Interviewer: The target is an mRNA interferase from the Terrabacteria group.

Target sequence: MSNEARQSLPSLKQQQDANGSTPNPRRGEIWDVNWSPGRGAEQQGTRPALVIQNDRGNSSSSYPLTIVASMSRTERELPLHVRITPTPNNGLTDYTDVKCEQIMTIEKSRLIRRRGSISADELYRVDQALRISLHLLRD

Starting minibinder: MEKSIKEQILEEADEYIESLESLEGVDEDEIEYIEKKGKKLKKVLEKGGDEELLELFKKFVKTGNLQYLKRIIRRVQ

Computed backbone of the complex, before any changes:
């Protein structure tokens, strides 16, 4: 914010597609996200997150926001947390949980680098955990 | 009299489902409460020794599908 009057910091312009644009995320992808700046208890630096926003919004060049869920290597036996198996396709090196109670809207410009995608079965499980977290259970 | 194992399972399953369905926020205290209720149900199911009920609990945790918890209740009633 500090050094250009009209523009946010261009933290993600280094990861551009063939057209020179920031690549659009897709639902089910794991991205390294720039959580800086943060103050107080808020975490800073680069941490992975799972993209959970629908792809109409993700793919729109005129819509600057996406929705992510935080990820952590800490395992807890909770239906709100979904354990992701590390694979070459998802770019994780260790088992990592998606924390479906920790969702936030962020600028797409905070997306630094795509790690990969989780499996369809894992994404289905995330969908169920989100239903719990968002009070979307039937009854 | 002491509660039977079946009564304990029904009580803990109901409380666990309630904790998941009545979630008012997502702060750490509420998340810890949900985790505690799930662990308590798991322990009661282990004490009861019915492997099919324990597998239903594990399927719930793995899938997030509440119908597995509801099946525990139906099979015990």

Designer: All structures and outcomes here are computed, with binding judged from predicted complexes rather than measured.

Interviewer: What does changing the binder's Ile31 to Leu do, in helix 2?

Designer: Predicted binding is greatly improved, making this mutant the incumbent. Both side chains rest against target Leu78 and Glu101, but binder Leu20 now meets target Pro79 and Ile132. Binder Glu35 gains a hydrogen bond to the target's Glu77 backbone, while binder Lys42 loses its salt bridge to that residue. Leucine branches farther from the backbone, which may let the helix seat better.

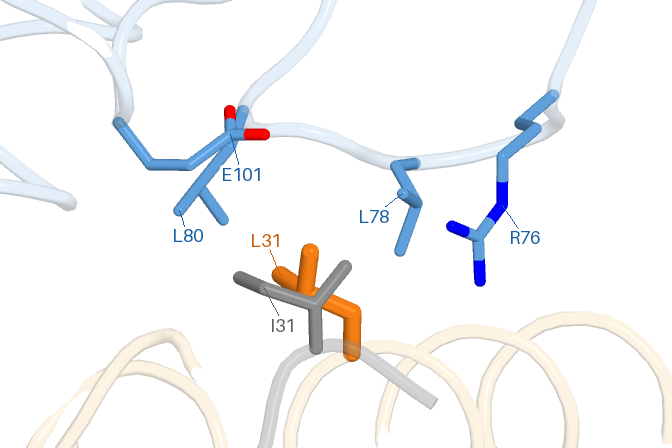
Ile31 to Leu near target Leu78 and Glu101, with the old side chain gray, the new one orange and target residues blue. In every panel, a dashed line is a polar contact in that particular model; only those that persist from model to model count as bonds in the text.

Interviewer: And Leu23 to Phe, in a loop, with Glu35 to Tyr, in helix 2?

Designer: The mutant underperforms in silico. Phe23 keeps leucine's contact with target Leu80 and also reaches Glu101, Ser133 and His135. Tyr35, however, merely leans on target Glu77, giving up the backbone hydrogen bond and a salt bridge to target Arg76. The lost charge may outweigh the added packing, though either substitution could be responsible.

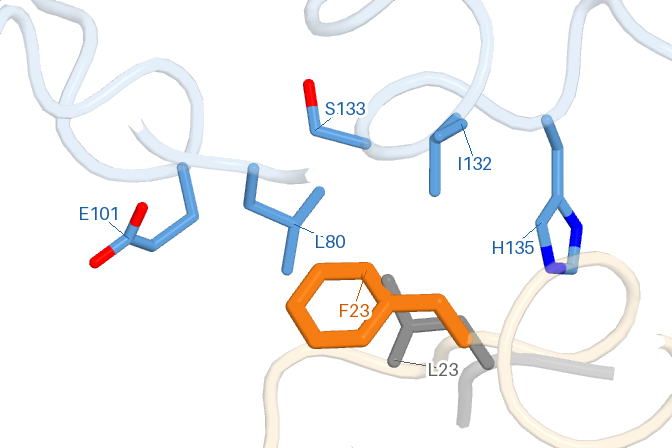
Leu23 to Phe near target Leu80, Glu101, Ser133 and His135.

Interviewer: What about Glu35 to Ala with Lys62 to Leu, in helix 3?

Designer: It is a far poorer predicted binder, with no reliable placement on the target. Lys62 only grazes target Arg125, whereas Glu35 pairs with target Arg76, as alanine cannot. That makes position 35 the likelier cause, without isolating it.

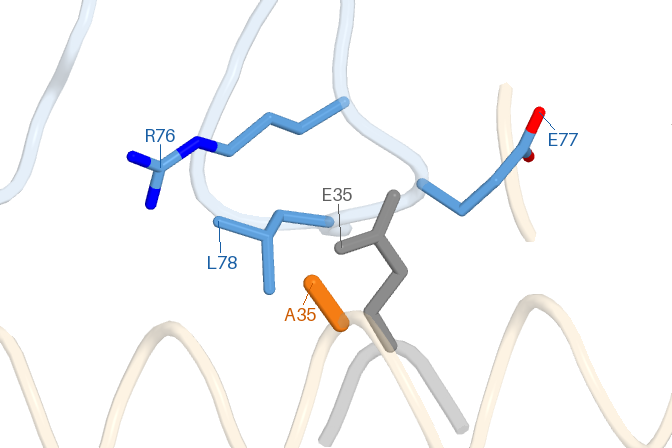
Glu35 to Ala near target Arg76, Glu77 and Leu78.

Interviewer: How does Lys39 to Arg fare, in helix 2?

Designer: Predicted binding is essentially unchanged, so the incumbent stays. Lysine lies against target Glu77 and arginine forms a salt bridge with it. The charges suit each other, but the pairing brings no evident benefit here.

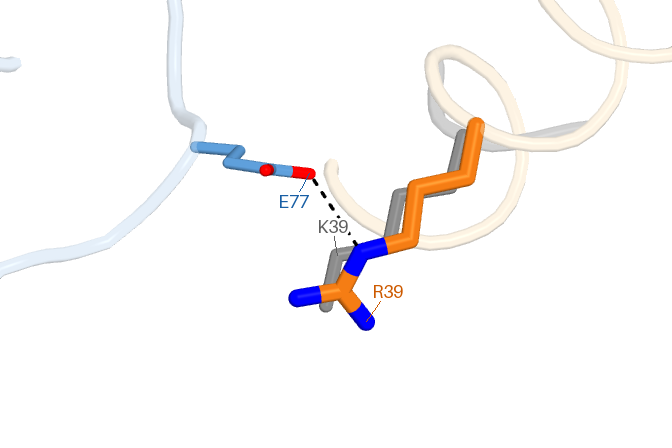
Lys39 to Arg beside target Glu77.

Interviewer: Take Glu35 to Ile with Lys70 to Tyr, in helix 4.

Designer: These are expected to hurt badly, and the binder's position becomes uncertain. In the incumbent, Glu35 pairs with target Arg76 and Lys70 with target Asp139. Neither replacement is charged, so either loss could matter.

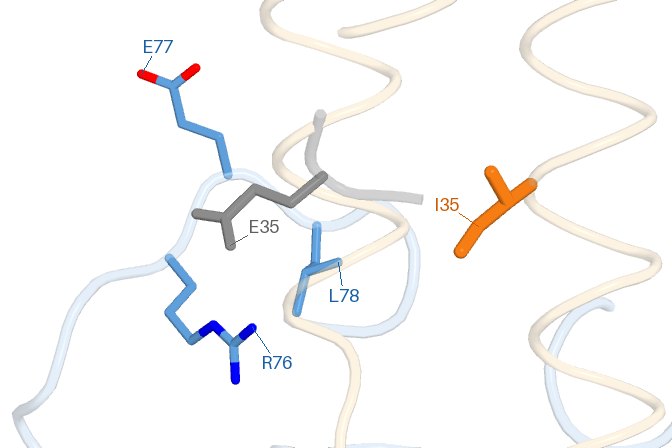
Glu35 to Ile, overlaid on the incumbent's pose, near target Arg76, Glu77 and Leu78.

Interviewer: What happens with Glu21 to Gln, in helix 1?

Designer: Predicted binding is reduced. Glutamate sits near the like-charged target Asp139, so a neutral amide might seem helpful. Gln21 also keeps the backbone hydrogen bond with target His135 and adds packing there. The contacts don't explain the decline.

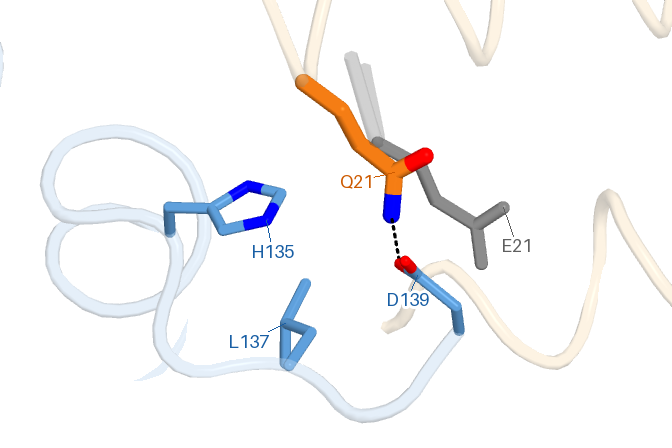
Glu21 to Gln near target His135, Leu137 and Asp139.

Interviewer: And Tyr16 to Asn, in helix 1, with Leu31 to Gly?

Designer: The mutant underperforms severely in silico and finds no dependable binding mode. Tyr16 normally covers target Pro79, and Leu31 meets target Leu78 and Glu101. Both substitutions remove nonpolar surface, and glycine may also loosen the helix.

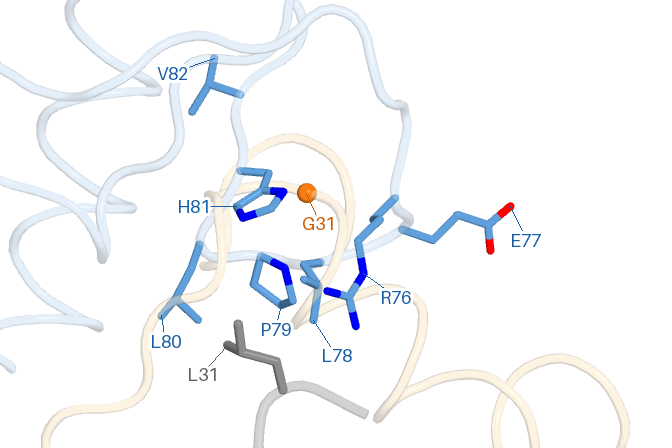
Leu31 to Gly, overlaid on the incumbent's pose, near target Leu78, Pro79 and Leu80.

Interviewer: What about Val26 to Leu, in the loop before helix 2?

Designer: It is about as good a predicted binder, and isn't kept. Both residues touch target Glu101, so the extra carbon apparently finds nothing useful to fill.

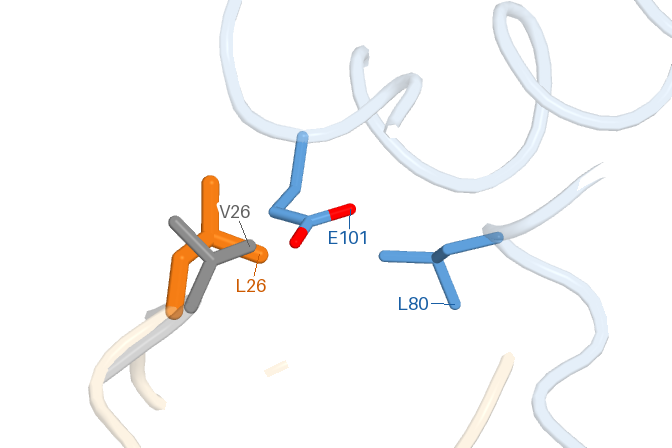
Val26 to Leu near target Leu80 and Glu101.

Interviewer: Consider Lys39 to His with Thr63 to Glu, in helix 3.

Designer: Predicted binding holds level, and the incumbent stands. His39 hydrogen-bonds to target Glu77, while binder Glu35 loses its bond to that residue's backbone. Like threonine, Glu63 only skims target Tyr124, Arg125 and Gln128, so its charge seems to go unused.

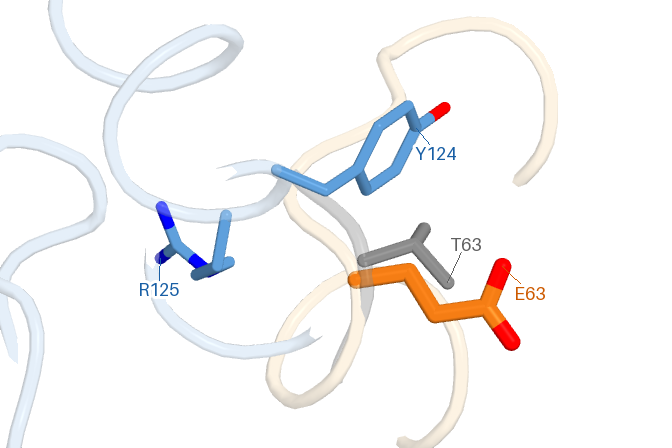
Thr63 to Glu near target Tyr124 and Arg125.

Interviewer: How about Leu23 to Val with Leu31 to Gln?

Designer: This is a poorer predicted binder. Val23 gains a backbone hydrogen bond with target His135 but leaves target Leu80. Gln31 retains leucine's packing partners and hydrogen-bonds to target Arg76 and Glu101. Burying polar groups costs them their water, so the new bonds may not repay the lost nonpolar contact.

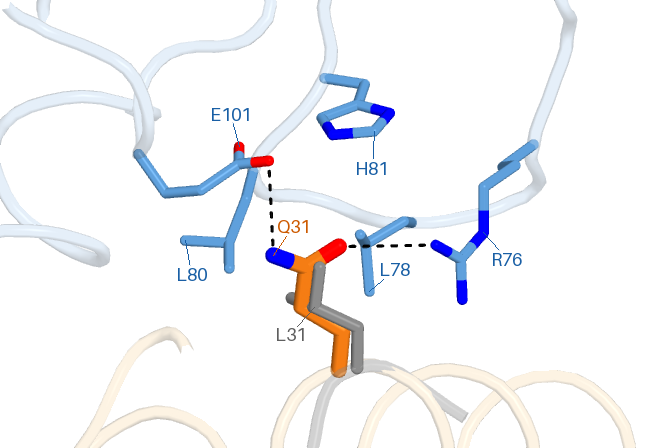
Leu31 to Gln near target Arg76, Leu78 and Glu101.

Interviewer: What do Lys62 to Tyr and Gly64 to Ser, in the loop after helix 3, do?

Designer: The mutant outperforms in silico and becomes the incumbent. Both old residues hardly engage the target. Tyr62 now hydrogen-bonds to target Asp121 and lies against Arg125. Ser64 hydrogen-bonds to the target's Pro79 backbone and nestles against Gln128 and Ala129. Binder Val61 loses its backbone bond with target Arg125, but the new contacts seem to more than compensate. The credit belongs to the pair.

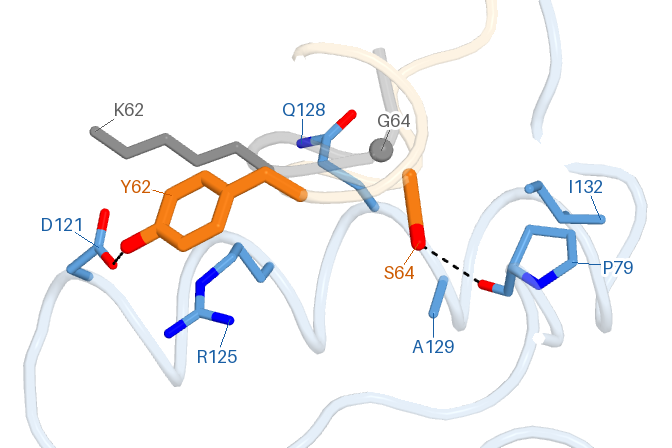
Gly64 to Ser and Lys62 to Tyr near target Pro79, Asp121, Arg125, Gln128 and Ala129.

Interviewer: From there, what about Leu31 to His with Tyr62 to Gln?

Designer: Predicted binding is sharply reduced. His31 still touches target Leu78, reaches His81 and hydrogen-bonds to Glu101, but Gln62 loses target Asp121 and scarcely reaches Arg125. Binder Leu20 and Leu23 also leave target Ile132, suggesting that the disturbance spreads across the interface.

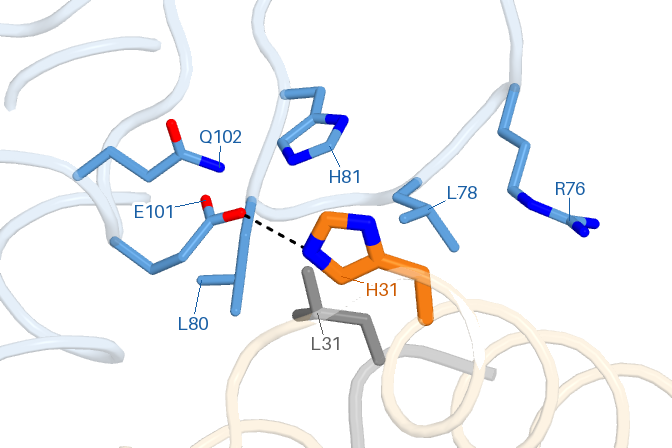
Leu31 to His near target Leu78, His81 and Glu101.

Interviewer: And Lys42 to Tyr, in helix 2, with Tyr62 to Arg?

Designer: Together they are expected to hurt. Lys42 only brushes target Glu77, and Tyr42 finds no lasting partner. Arg62 could in principle pair with target Asp121, but it doesn't, and it sits near the like-charged Arg125. Hydrogen bonds gained elsewhere apparently don't make up for the lost ring and hydroxyl.

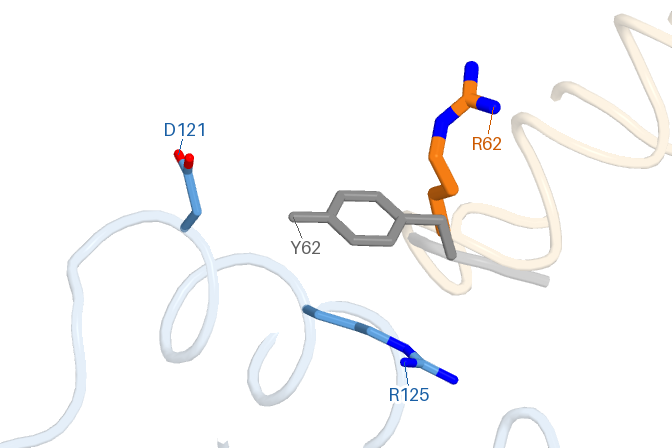
Tyr62 to Arg near target Asp121 and Arg125.

Interviewer: What about Lys39 to Arg with Leu54 to Lys, in helix 3?

Designer: This is a better predicted binder, and both substitutions pass into the incumbent. Arg39 turns a glancing contact with target Glu77 into a salt bridge, while neither residue at 54 steadily touches the target. Arginine alone was neutral earlier, so the gain could come from Lys54, the combination or the changed background.

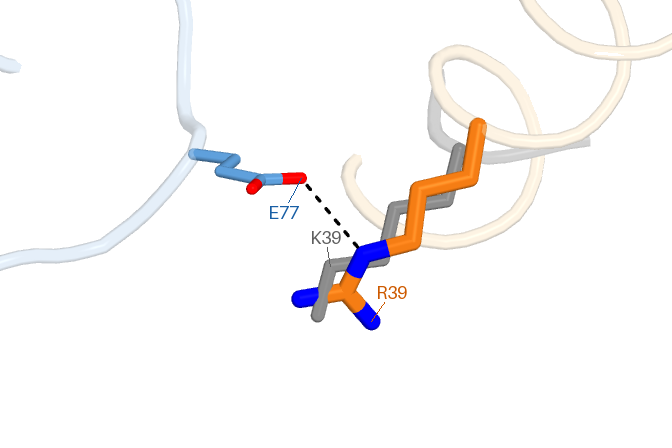
Lys39 to Arg beside target Glu77.

Interviewer: How does Leu31 to Ile with Glu35 to Met fare?

Designer: It underperforms heavily in silico. Leu31 now touches target Arg76 and Leu78, whereas isoleucine reaches only Leu78. Met35 preserves glutamate's packing on both but cannot form the salt bridge. Each plausibly weakens the hold on this target loop.

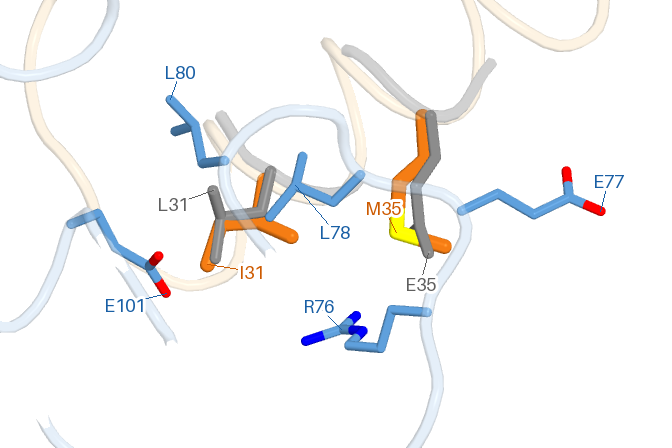
Glu35 to Met and Leu31 to Ile near target Arg76 and Leu78.

Interviewer: Take Tyr62 to Glu with Ser64 to Ala.

Designer: Predicted binding falls steeply. Glu62 loses the bond to target Asp121, whose charge it shares, and forms no salt bridge with Arg125. Ala64 touches target Arg125 and Gln128 but has no hydroxyl for the Pro79 backbone. Binder Asn65 also lets go of target Tyr124 and Gln128, so this whole patch seems to loosen.

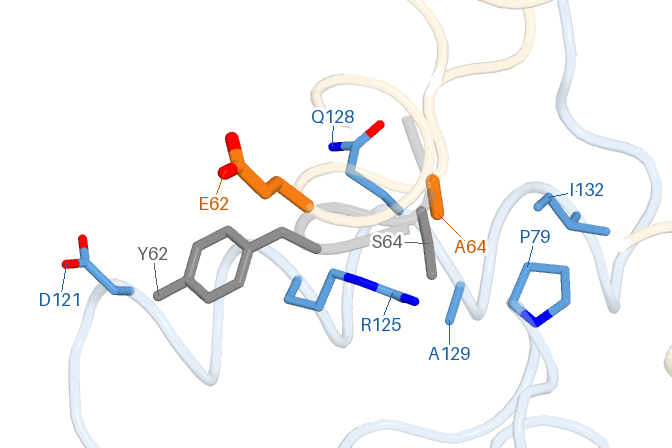
Ser64 to Ala and Tyr62 to Glu near target Pro79, Asp121, Arg125 and Gln128.

Interviewer: And Leu23 to His with Tyr62 to Trp?

Designer: The result is a much poorer predicted binder. His23 trades nonpolar contact with target Ile132 for hydrogen bonds to its backbone and to target His135. Trp62 misses target Asp121 and hardly meets Arg125. An aromatic ring alone may not suffice, though His23 could share the blame.

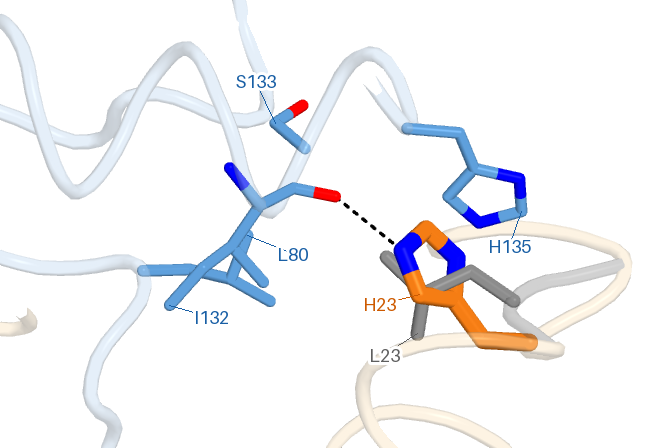
Leu23 to His near target Ile132, Ser133 and His135.

Interviewer: What about Leu31 to Ile by itself?

Designer: It is expected to hurt greatly. Isoleucine keeps target Leu78 but loses Arg76, so this substitution alone can produce a large predicted drop. With the two residues equal in size and similarly nonpolar, shape is the likely reason.

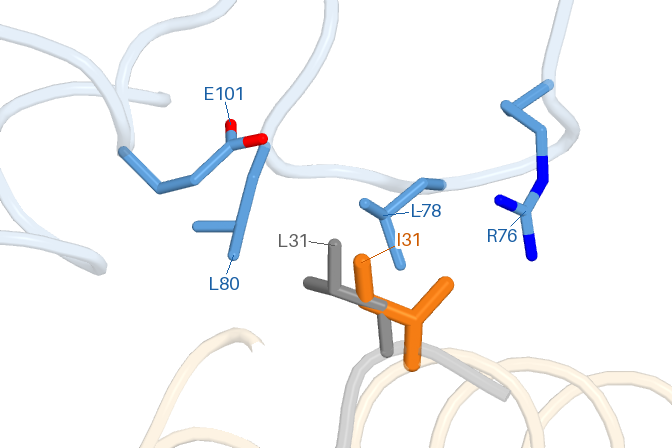
Leu31 to Ile near target Arg76 and Leu78.

Interviewer: Which design comes out best overall?

Designer: The one carrying Ile31 to Leu, Lys39 to Arg, Leu54 to Lys, Lys62 to Tyr and Gly64 to Ser. It far outperforms the start in silico, with a confidently predicted interface.

Final sequence: MEKSIKEQILEEADEYIESLESLEGVDEDELEYIEKKGRKLKKVLEKGGDEELKELFKKFVYTSNLQYLKRIIRRVQ

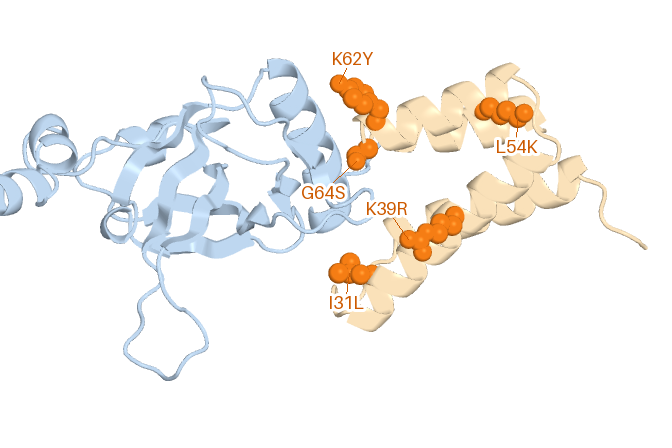
The final complex, with the target pale blue, the binder pale orange and side chains differing from the start as orange spheres.

Interviewer: What does this target want from a binder?

Designer: Along the target loop from Arg76 to Pro79, the predictions most clearly favor leucine at binder position 31. They also favor Glu35 opposite target Arg76, though it was only ever replaced alongside another residue. Binder Glu28 pairs with that arginine too, Ile34 and Phe60 cover target Pro79, and Arg39 meets target Glu77 at a seemingly tolerant position.

At the target helix running from Asp121, they favor binder Tyr62 and Ser64 together, with hydroxyls reaching target Asp121 and the nearby Pro79 backbone. Binder Leu20 and Leu23 supply nonpolar contact with target Ile132, Leu66 meets target Leu137, and glutamate is preferred to glutamine at binder position 21.

The predictions argue against isoleucine, glycine or polar residues at 31, removing the charge at 35, and replacing Tyr62, even with tryptophan. They also caution against trading nonpolar packing for extra hydrogen bonds, which repeatedly accompanies poorer predicted binding.